Interviewer: The target is dihydroneopterin aldolase: MKPFDEPFAAIDGPRLRGRGWSVFVDELKVPARVGIHAHEHEAPQPIVIDARLEYRCEPSEQGEWIDYDGYCARIASYLAHKPHTRLLETLVADIAALSFREWPALESLTLSVHKPKIRPGTKRVGVSLDWTRGDYLRWTGAAGQI

The starting antibody Fv, numbered sequentially along each chain, is: VH: QVQLQQSGADLVRPGASVKLSCTASGFSITAFLIHWVKQRPEQGLEWIGRIAPIDGDTKYAPKFQDKATLTADTSSNTAYLQLSSLTSEDTAVYYCGRNFLISSWGQGTTLTVSS VL: DIVMTQSQKLMSTSVGDRVSITCKASQIVSTLLAWYQQKPGQSPKPLIYLASKRYTGVPDRFTGSGSGTDFTLTINNVQSDDLADYFCLQNLNPPLTFGAGTKLELK

This is the structural model for those sequences.
């Protein structure tokens, strides 16, 4: 059996290799309930979100896969109604899980979050997460196991 | 051309089960959420639930938790709604739709439950 | 569950008029709201998503506005083809919920 001899109906003509399309969001500024300190529990504080969403897309399909305005609106609304989250790392994972759960076409996500304050000697400091859909599925399995 | 083609009208007896289908063309169902909506004239539109065919994840409205089962067959690009223990309250038009803010709708399937 | 209230069940109008159909959410849904048109015997037709964005092919006489809890679908220069039911949908959290609809008819 030849390695390349699959049913032709399952292997259509040229597909974009190494990727389809990506949506990127730079510096989405939103309030979020986050932090471990007592004063942070009193009110939402500004955070800055950067995201790159890589997704499966047939080149001829209409632009209904991931609308960047819809993504930003959903994230902002999610954070506005989310209960307080202690760790920034947890907040980032929760946003990532929402992204994969609600956009099945999403293949990989690079997501960064920081608070607007800048430490001396740096432009920004924050938490970054880089997940494939496989990483997301593994994460949900581990969470259900616990 | 994005299309959701639903199975034809069905007439069934009380107590039976039925499985309605929704076949996609112009896109892969693994790239979207597929929703199911019930419509009766006096009750308006009611969201039954949705499935993510890529991993089989489902979410149901509490009212339909024990009535509806959502499945999908990715090889045939088809989503299914199974309704069990049918009563006259299940007589309705059932729609499938795709995306988180339902952007495309099937043509609807009329289900009549009659003794 | 988030309740979506369309206070006007029936609205009578004339061709060329401007009509505003309202939808109120029982809690903040931000802009996660859509509007649909449905004619008898047909499936819903999408008009507006994210509160204010028109789908491709929807005439510009249809406009959506609002954010948070109060939303409006405005039809300028009503045409006879605009006779239909109009309803809103929210997706802040499951279950997704619809307004009961507003029927638009001509005098």
């Amino acid at each position: 059996m030849k390695p390349f001899d699959e049913p032709f109906a399952a292997i259509d003509g040229p597909r974009l290799r190494g990727r389809g399309w990506s949506v990127f969001v730079d510096e989405l500024k939103v309030p979020a309930r986050v932090g471990i300190h007592a004063h942070e529990h009193e009110a939402p504080q500004p955070i800055v979100i950067d995201a790159r969403l890589e997704y499966r897309c047939e080149p001829s399909e209409q632009g209904e896969w991931i609308d960047y305005d819809g993504y930003c609106a959903r994230i902002a609304s999610y954070l506005a109604h989310k209960p307080h989250t202690r760790l920034l790392e947890t907040l980032v994972a929760d946003i990532a899980a929402l992204s994969f759960r609600e956009w099945p076409a999403l293949e990989s996500l690079t997501l960064s979050v920081h608070k607007p304050k800048i430490r001396p000697g740096t432009k920004r400091v924050g938490v970054s997460l880089d997940w494939t859909r496989g990483d997301y599925l593994r994460w949900t399995g581990a969470a259900g196991q616990i | 051309q994005v299309q959701l083609q639903q199975s034809g009208a069905d007439l069934v007896r009380p107590g039976a089960s039925v499985k309605l289908s929704c076949t996609a063309s112009g896109f892969s169902i693994t790239a979207f959420l597929i929703h199911w909506v019930k419509q009766r004239p006096e009750q308006g539109l009611e969201w039954i639930g949705r499935i993510a065919p890529i991993d089989g994840d489902t979410k149901y409205a509490p009212k339909f938790q024990d009535k509806a089962t959502l499945t999908a067959d990715t090889s045939s690009n088809t989503a299914y709604l199974q309704l069990s223990s049918l009563t006259s309250e299940d007589t309705a038009v059932y729609y499938c739709g795709r995306n988180f803010l339902i952007s495309s709708w099937g043509q609807g399937t009329t289900l009549t439950v009659s003794s | 569950d988030i309740v979506m209230t369309q206070s006007q069940k029936l609205m009578s109008t004339s061709v060329g008029d401007r009509v505003s159909i309202t939808c109120k959410a029982s809690q903040i849904v931000s802009t996660l709201l859509a509007w649909y048109q449905q004619k008898p015997g047909q499936s819903p037709k999408p008009l507006i998503y994210l509160a204010s964005k028109r789908y491709t092919g929807v005439p510009d006489r249809f406009t959506g506005s609002g954010s948070g809890t109060d939303f409006t679908l405005t039809i300028n220069n009503v045409q006879s083809d605009d006779l239909a039911d109009y309803f809103c949908l929210q997706n802040l959290n499951p279950p997704l919920t619809f307004g009961a609809g507003t029927k638009l008819e001509l005098k």

Designer: All structures and binding effects here are computed estimates, untested by experiment.

Interviewer: Heavy-chain Thr30 grazes target Arg56 and Pro104, while its neighbor Ala31 makes a backbone hydrogen bond to target Ala105. How do T30W and A31Y change affinity?

Designer: They probably lower it sharply. No reliable pose emerges, perhaps because two adjacent aromatics crowd CDR-H1. The starting design remains the reference.

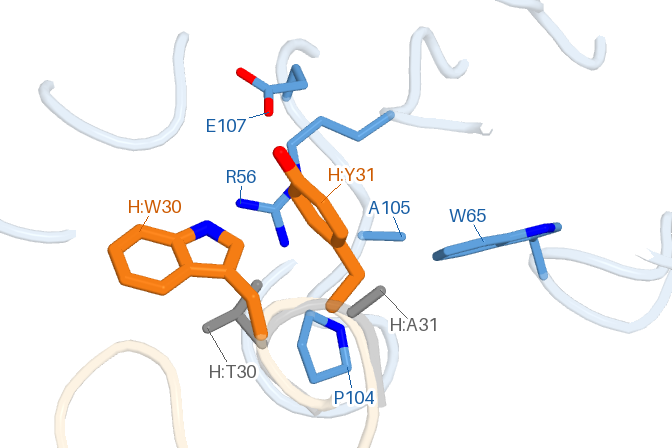
Heavy-chain T30W and A31Y, overlaid on the earlier pose near Arg56, Pro104 and Ala105, with old side chains gray, new ones orange and target residues blue. Each close-up shows one of several predicted models, with close polar atoms joined by dashes; the discussion ignores those that don't recur across predictions.

Interviewer: Light-chain Tyr55 has no steady contact, and light-chain Asn93 brushes target Arg74. Is binding impaired by Y55W and N93D with heavy-chain A31R?

Designer: Not at all; it's predicted to improve, and this mutant becomes the reference. Arg31 keeps the Ala105 bond, adds one to the target's Arg56 backbone and forms a salt bridge with target Glu61. Light-chain Trp55 and Asp93 touch only lightly, so the arginine is a plausible but unproven contributor.

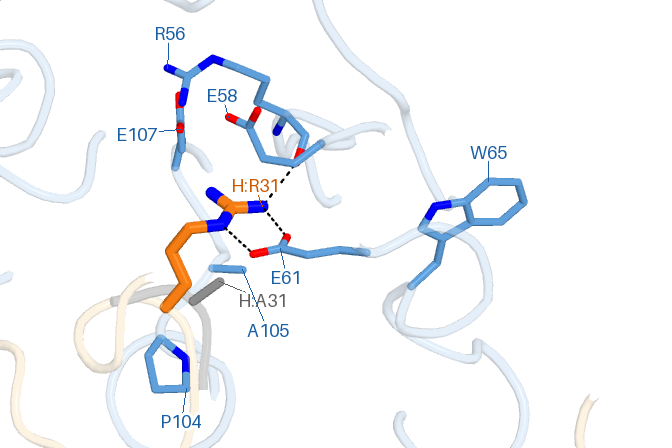
Heavy-chain A31R near target Arg56, Glu61 and Ala105.

Interviewer: Heavy-chain Thr58 has no steady contact, and light-chain framework Tyr49 skims target Asp67. Tell me whether T58I and Y49S affect binding.

Designer: They seem to: predicted binding improves, and both carry forward. Ile58 still contacts nothing steadily, and Ser49 just reaches target Gly63. The pose shifts, bringing heavy-chain Arg31 into a salt bridge with target Glu107, but the contacts don't clearly explain the gain.

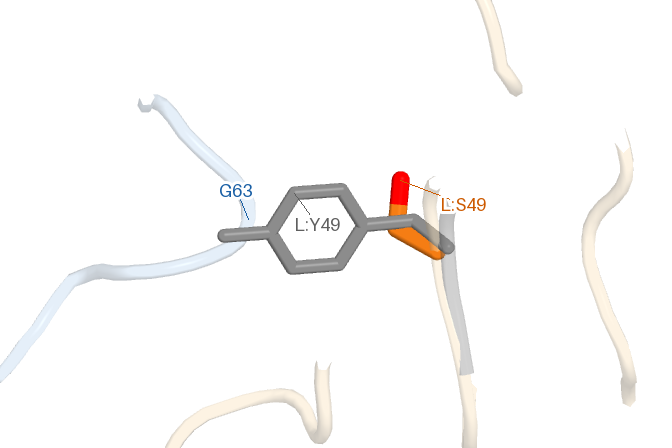
Light-chain Y49S near target Gly63, with the old binder overlaid on the new pose.

Interviewer: Heavy-chain Ala52 rests against target Arg101. Light-chain Leu92 contacts target Ala73 and Ser77 and bonds to Arg74 through its backbone. Weaker or stronger with A52P and L92F?

Designer: Weaker, by prediction. Pro52 hardly reaches Arg101, and Phe92 trades Ala73 for His81 as the pose moves. The ring may fit this helix poorly, though the proline could be responsible.

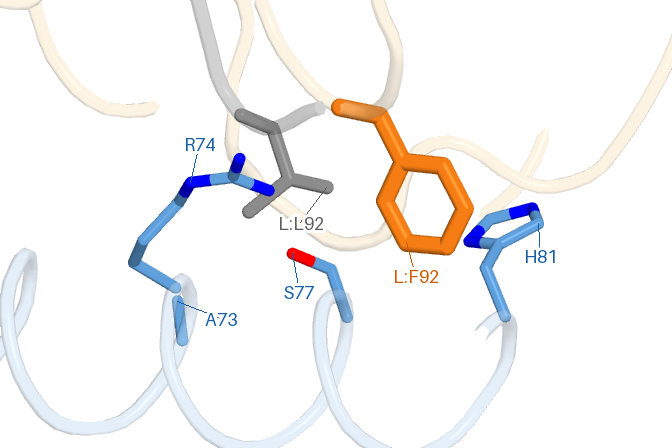
Light-chain L92F near target Ala73, Arg74, Ser77 and His81.

Interviewer: In the light chain, Ser30 brushes the target helix around Gly70, Leu32 lies against its Gly70 and Arg74, and Asp93 forms a salt bridge with that arginine. Do S30N, L32G and D93N enhance binding?

Designer: No, they're expected to reduce it greatly, leaving no dependable pose. Removing both a packing side chain and a charge partner probably undermines the hold around Arg74.

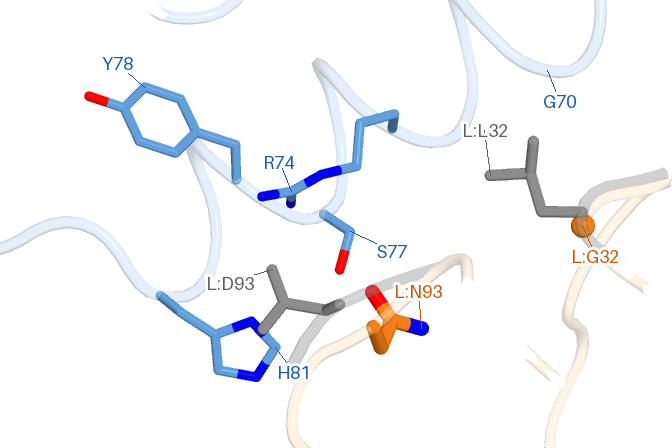
Light-chain L32G and D93N, overlaid on the earlier pose near target Gly70, Arg74 and His81.

Interviewer: Light-chain Thr56 hydrogen-bonds to target Glu61, and light-chain Pro94 grazes target Arg74. Give me a call on T56N and P94W: keep, cut, or indifferent?

Designer: Cut; modeled binding worsens. The pose shifts, Asn56 bonds through its backbone to target Gln62 instead, and Trp94 finds little to touch. Losing the proline may also loosen CDR-L3.

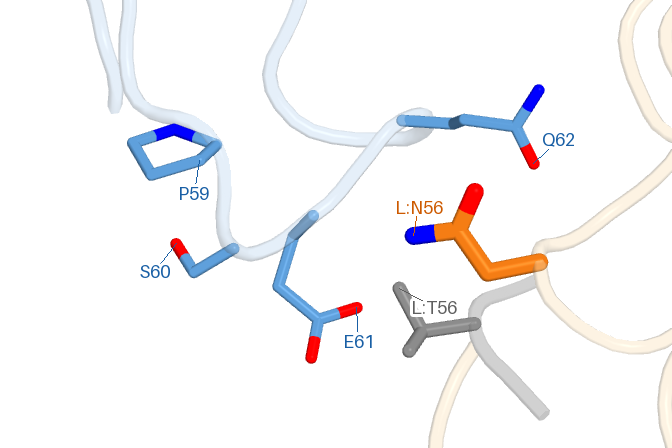
Light-chain T56N near target Glu61 and Gln62.

Interviewer: Heavy-chain Leu33 and Asp57 lean on target Arg101, and heavy-chain Phe100 on target Arg74 and Glu102. How do L33I, D57T and F100L change affinity?

Designer: They probably lower it. Ile33 and Thr57 still reach Arg101, but Leu100 contacts target Trp103 instead, and light-chain Leu92 and Asp93 lose their bonds to Arg74. A flat ring may support that arginine better.

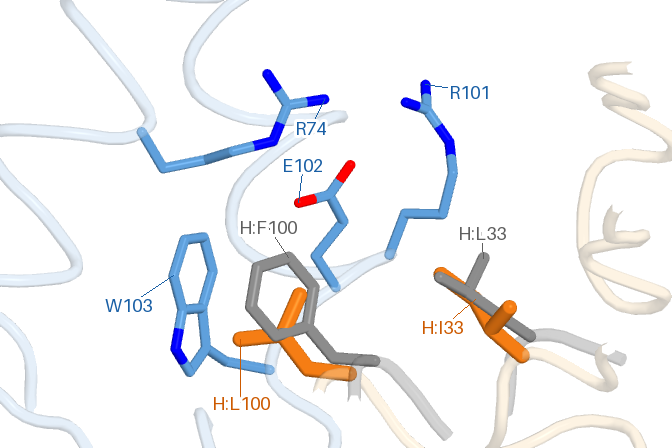
Heavy-chain L33I and F100L near target Arg74, Arg101, Glu102 and Trp103.

Interviewer: Light-chain Thr31 hydrogen-bonds to target Asp67, and light-chain Leu92 still sits against target Ala73 and Ser77. Is binding impaired by T31I and L92S?

Designer: Not at all; the prediction improves, making this the reference. Ile31 packs against target Asp69 and Ala73, while Ser92 makes backbone hydrogen bonds with Arg74 and Ser77. In the shifted pose, heavy-chain Arg31 returns to target Arg56 and Glu61. A smaller residue 92 may let the loop settle against the helix.

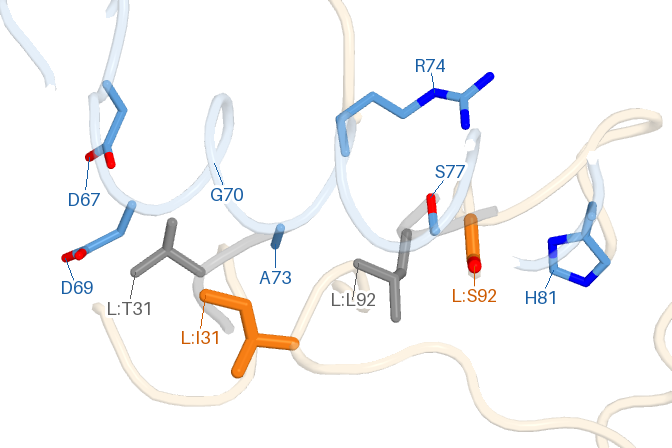
Light-chain T31I and L92S near target Asp69, Ala73, Arg74 and Ser77.

Interviewer: Heavy-chain Ser28 has no steady partner, heavy-chain Leu33 now covers target Glu102 and Pro104, and light-chain Leu32 covers target Ala73 and Arg74. Tell me whether S28G, L33F and L32Q affect binding.

Designer: They seem to: predicted binding weakens drastically, with no trustworthy pose. Added bulk at one leucine site and polarity at the other could each spoil the fit.

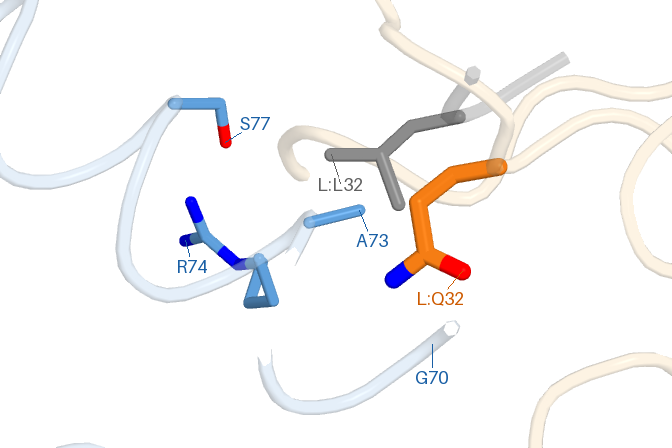
Light-chain L32Q near target Ala73 and Arg74.

Interviewer: Take those same leucines. Weaker or stronger with heavy-chain L33T and light-chain L32P?

Designer: Much weaker, as modeled. Thr33 keeps target Pro104 but loses Glu102, and Pro32 swaps target Arg74 for Ser77. Both may be too short to replace leucine.

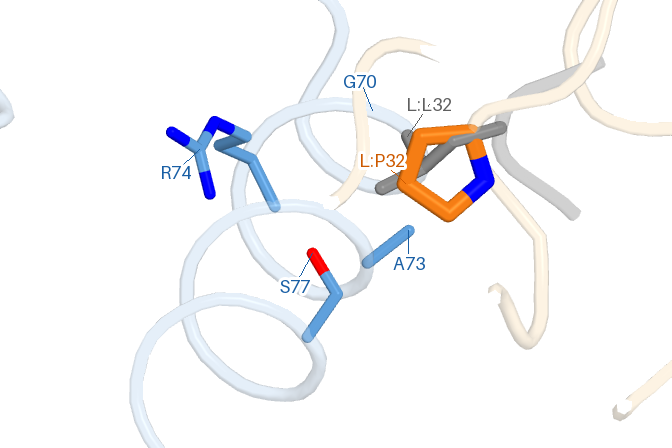
Light-chain L32P near target Ala73, Arg74 and Ser77.

Interviewer: Heavy-chain Arg31 pairs with target Glu61. Light-chain Leu50 contacts target Asp67 and Gly70, and light-chain Asp93 touches target His81. Do R31F, L50N and D93Q enhance binding?

Designer: No, computed binding falls. Asn50 and Gln93 gain hydrogen bonds to Asp67 and His81, but the pose shifts and Phe31 lands on target Leu137. Losing the salt bridge may outweigh those gains.

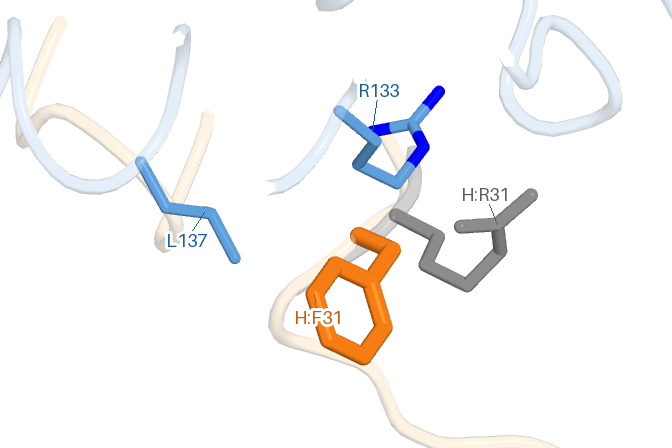
Heavy-chain R31F near target Arg133 and Leu137, with the old binder overlaid on the new pose.

Interviewer: Light-chain Gln27 hydrogen-bonds to target His81. Keep, cut, or indifferent on Q27R with heavy-chain R31E, again at the Glu61 salt bridge?

Designer: Cut; predicted binding is far worse. Arg27 has no steady partner, and Glu31 only skims target Pro104 in a shifted pose. The target's Glu58 and Glu61 would likely repel another acid.

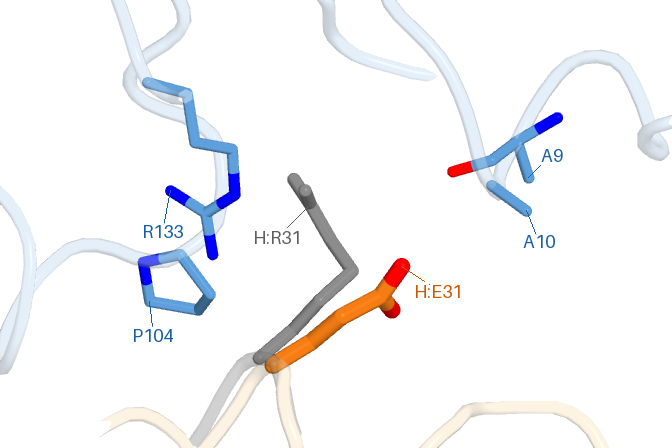
Heavy-chain R31E near target Pro104 and Arg133, with the old binder overlaid on the new pose.

Interviewer: Heavy-chain Ser103 hydrogen-bonds to target Glu64. How does affinity change with S103G, plus heavy-chain L33D and light-chain L32F at the two packing leucines?

Designer: It probably plummets, and no convincing pose remains. Asp33 would put negative charge beside target Glu102, Gly103 has no hydroxyl, and Phe32 may crowd the helix.

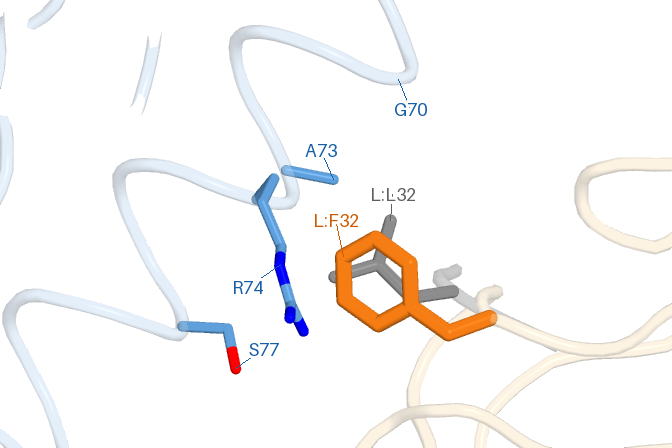
Light-chain L32F near target Gly70, Ala73 and Arg74.

Interviewer: Heavy-chain Ile54 contacts target Pro104 and Arg133, heavy-chain Phe100 meets target Arg74, and light-chain Trp55 now rests on target Glu64. Is binding impaired by I54D, F100Y and W55T?

Designer: Yes, severely in the prediction, which yields no reliable pose. Shrinking two packing residues is a plausible cause; the tyrosine's share is unclear.

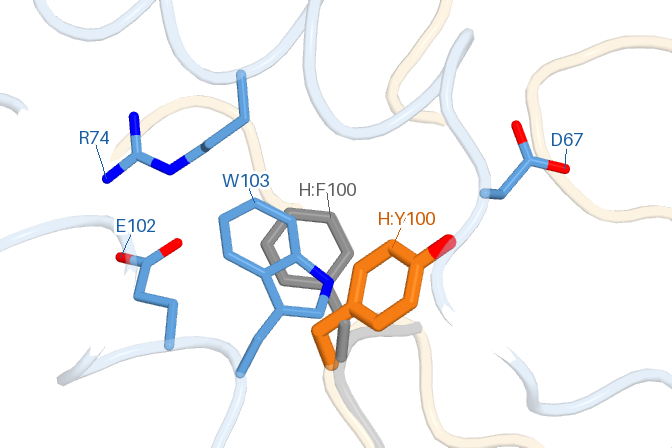
Heavy-chain F100Y, overlaid on the earlier pose near target Asp67, Arg74 and Glu102.

Interviewer: Heavy-chain Asp55 forms a salt bridge with target Arg133 and touches Leu137. Tell me whether D55I affects binding, together with light-chain L50H beside target Asp67 and Gly70.

Designer: It doesn't appear to in the model, so the reference stays. Ile55 packs against target Arg101, Tyr136 and Leu137, perhaps offsetting the lost salt bridge. His50 keeps Asp67.

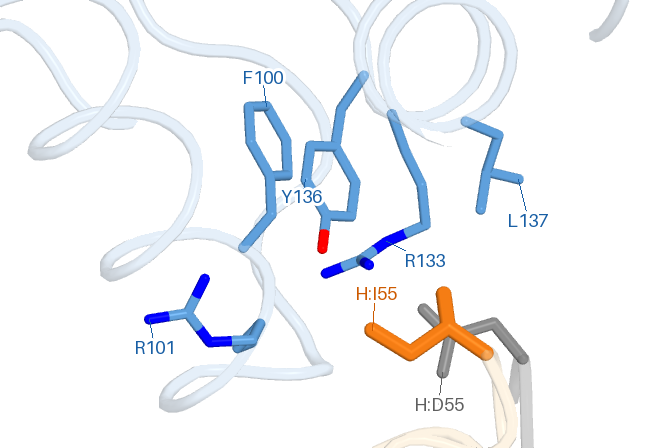
Heavy-chain D55I near target Arg101, Arg133, Tyr136 and Leu137.

Interviewer: Heavy-chain Lys59 sits near the like charge of target Arg101. Weaker or stronger with K59W and light-chain L32S, at the Ala73 and Arg74 contact?

Designer: Weaker, by prediction. Trp59 finds no steady contact, and Ser32 scarcely reaches Ala73. Lost packing probably outweighs any relief from repulsion.

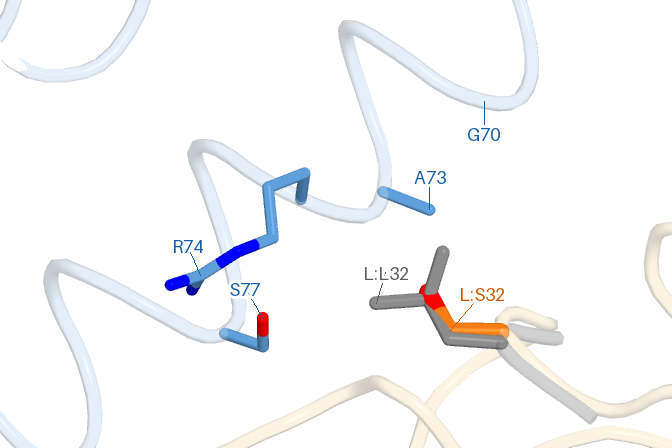
Light-chain L32S near target Ala73 and Arg74.

Interviewer: Light-chain Lys53 forms salt bridges with target Asp67 and Asp69, and light-chain Asp93 touches target His81. Do K53R and D93E enhance binding?

Designer: No, predicted binding is about unaltered, and the reference stays. Arg53 keeps both bridges, and Glu93 adds a hydrogen bond to His81. Preserving the charges may be enough.

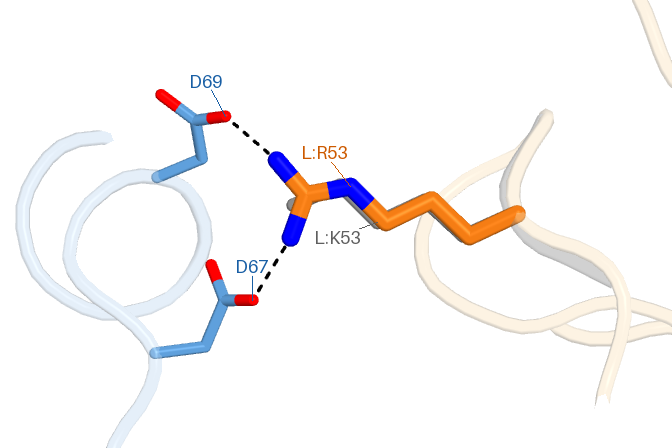
Light-chain K53R near target Asp67 and Asp69.

Interviewer: Which design is best overall?

Designer: The one carrying heavy-chain A31R and T58I with light-chain T31I, Y49S, Y55W, L92S and N93D. Its modeled interface is confident, and it is predicted to bind far better than the start: VH: QVQLQQSGADLVRPGASVKLSCTASGFSITRFLIHWVKQRPEQGLEWIGRIAPIDGDIKYAPKFQDKATLTADTSSNTAYLQLSSLTSEDTAVYYCGRNFLISSWGQGTTLTVSS VL: DIVMTQSQKLMSTSVGDRVSITCKASQIVSILLAWYQQKPGQSPKPLISLASKRWTGVPDRFTGSGSGTDFTLTINNVQSDDLADYFCLQNSDPPLTFGAGTKLELK

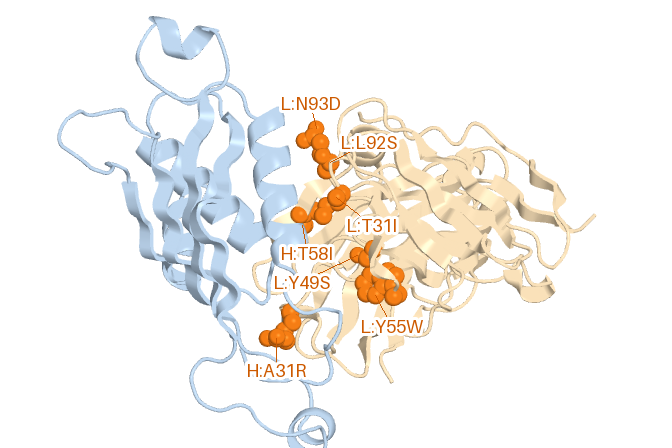
The final complex, with the target pale blue, the binder pale orange and changed side chains as orange spheres.

Interviewer: What does this target want from a binder?

Designer: The predictions favor positive charge facing its acidic residues: heavy-chain Arg31 at Glu61, heavy-chain Arg98 at Glu64, and lysine or arginine at light-chain 53 beside Asp67 and Asp69. Heavy-chain Asn99 and Ser103 add hydrogen bonds to Glu64.

Along the target's Ala73 to His81 stretch, they favor light-chain Ile31 and Leu32 for packing, a small Ser92 and an acid at 93, with heavy-chain Phe100 against Arg74. Heavy-chain Leu33 and Ile54 cover target Pro104, while heavy-chain 55 appears to accept aspartate or isoleucine.

They disfavor an acid or aromatic at heavy-chain 31, and replacing heavy-chain Leu33 or light-chain Leu32. Every mutant changes several residues, so these single-position preferences remain inferences.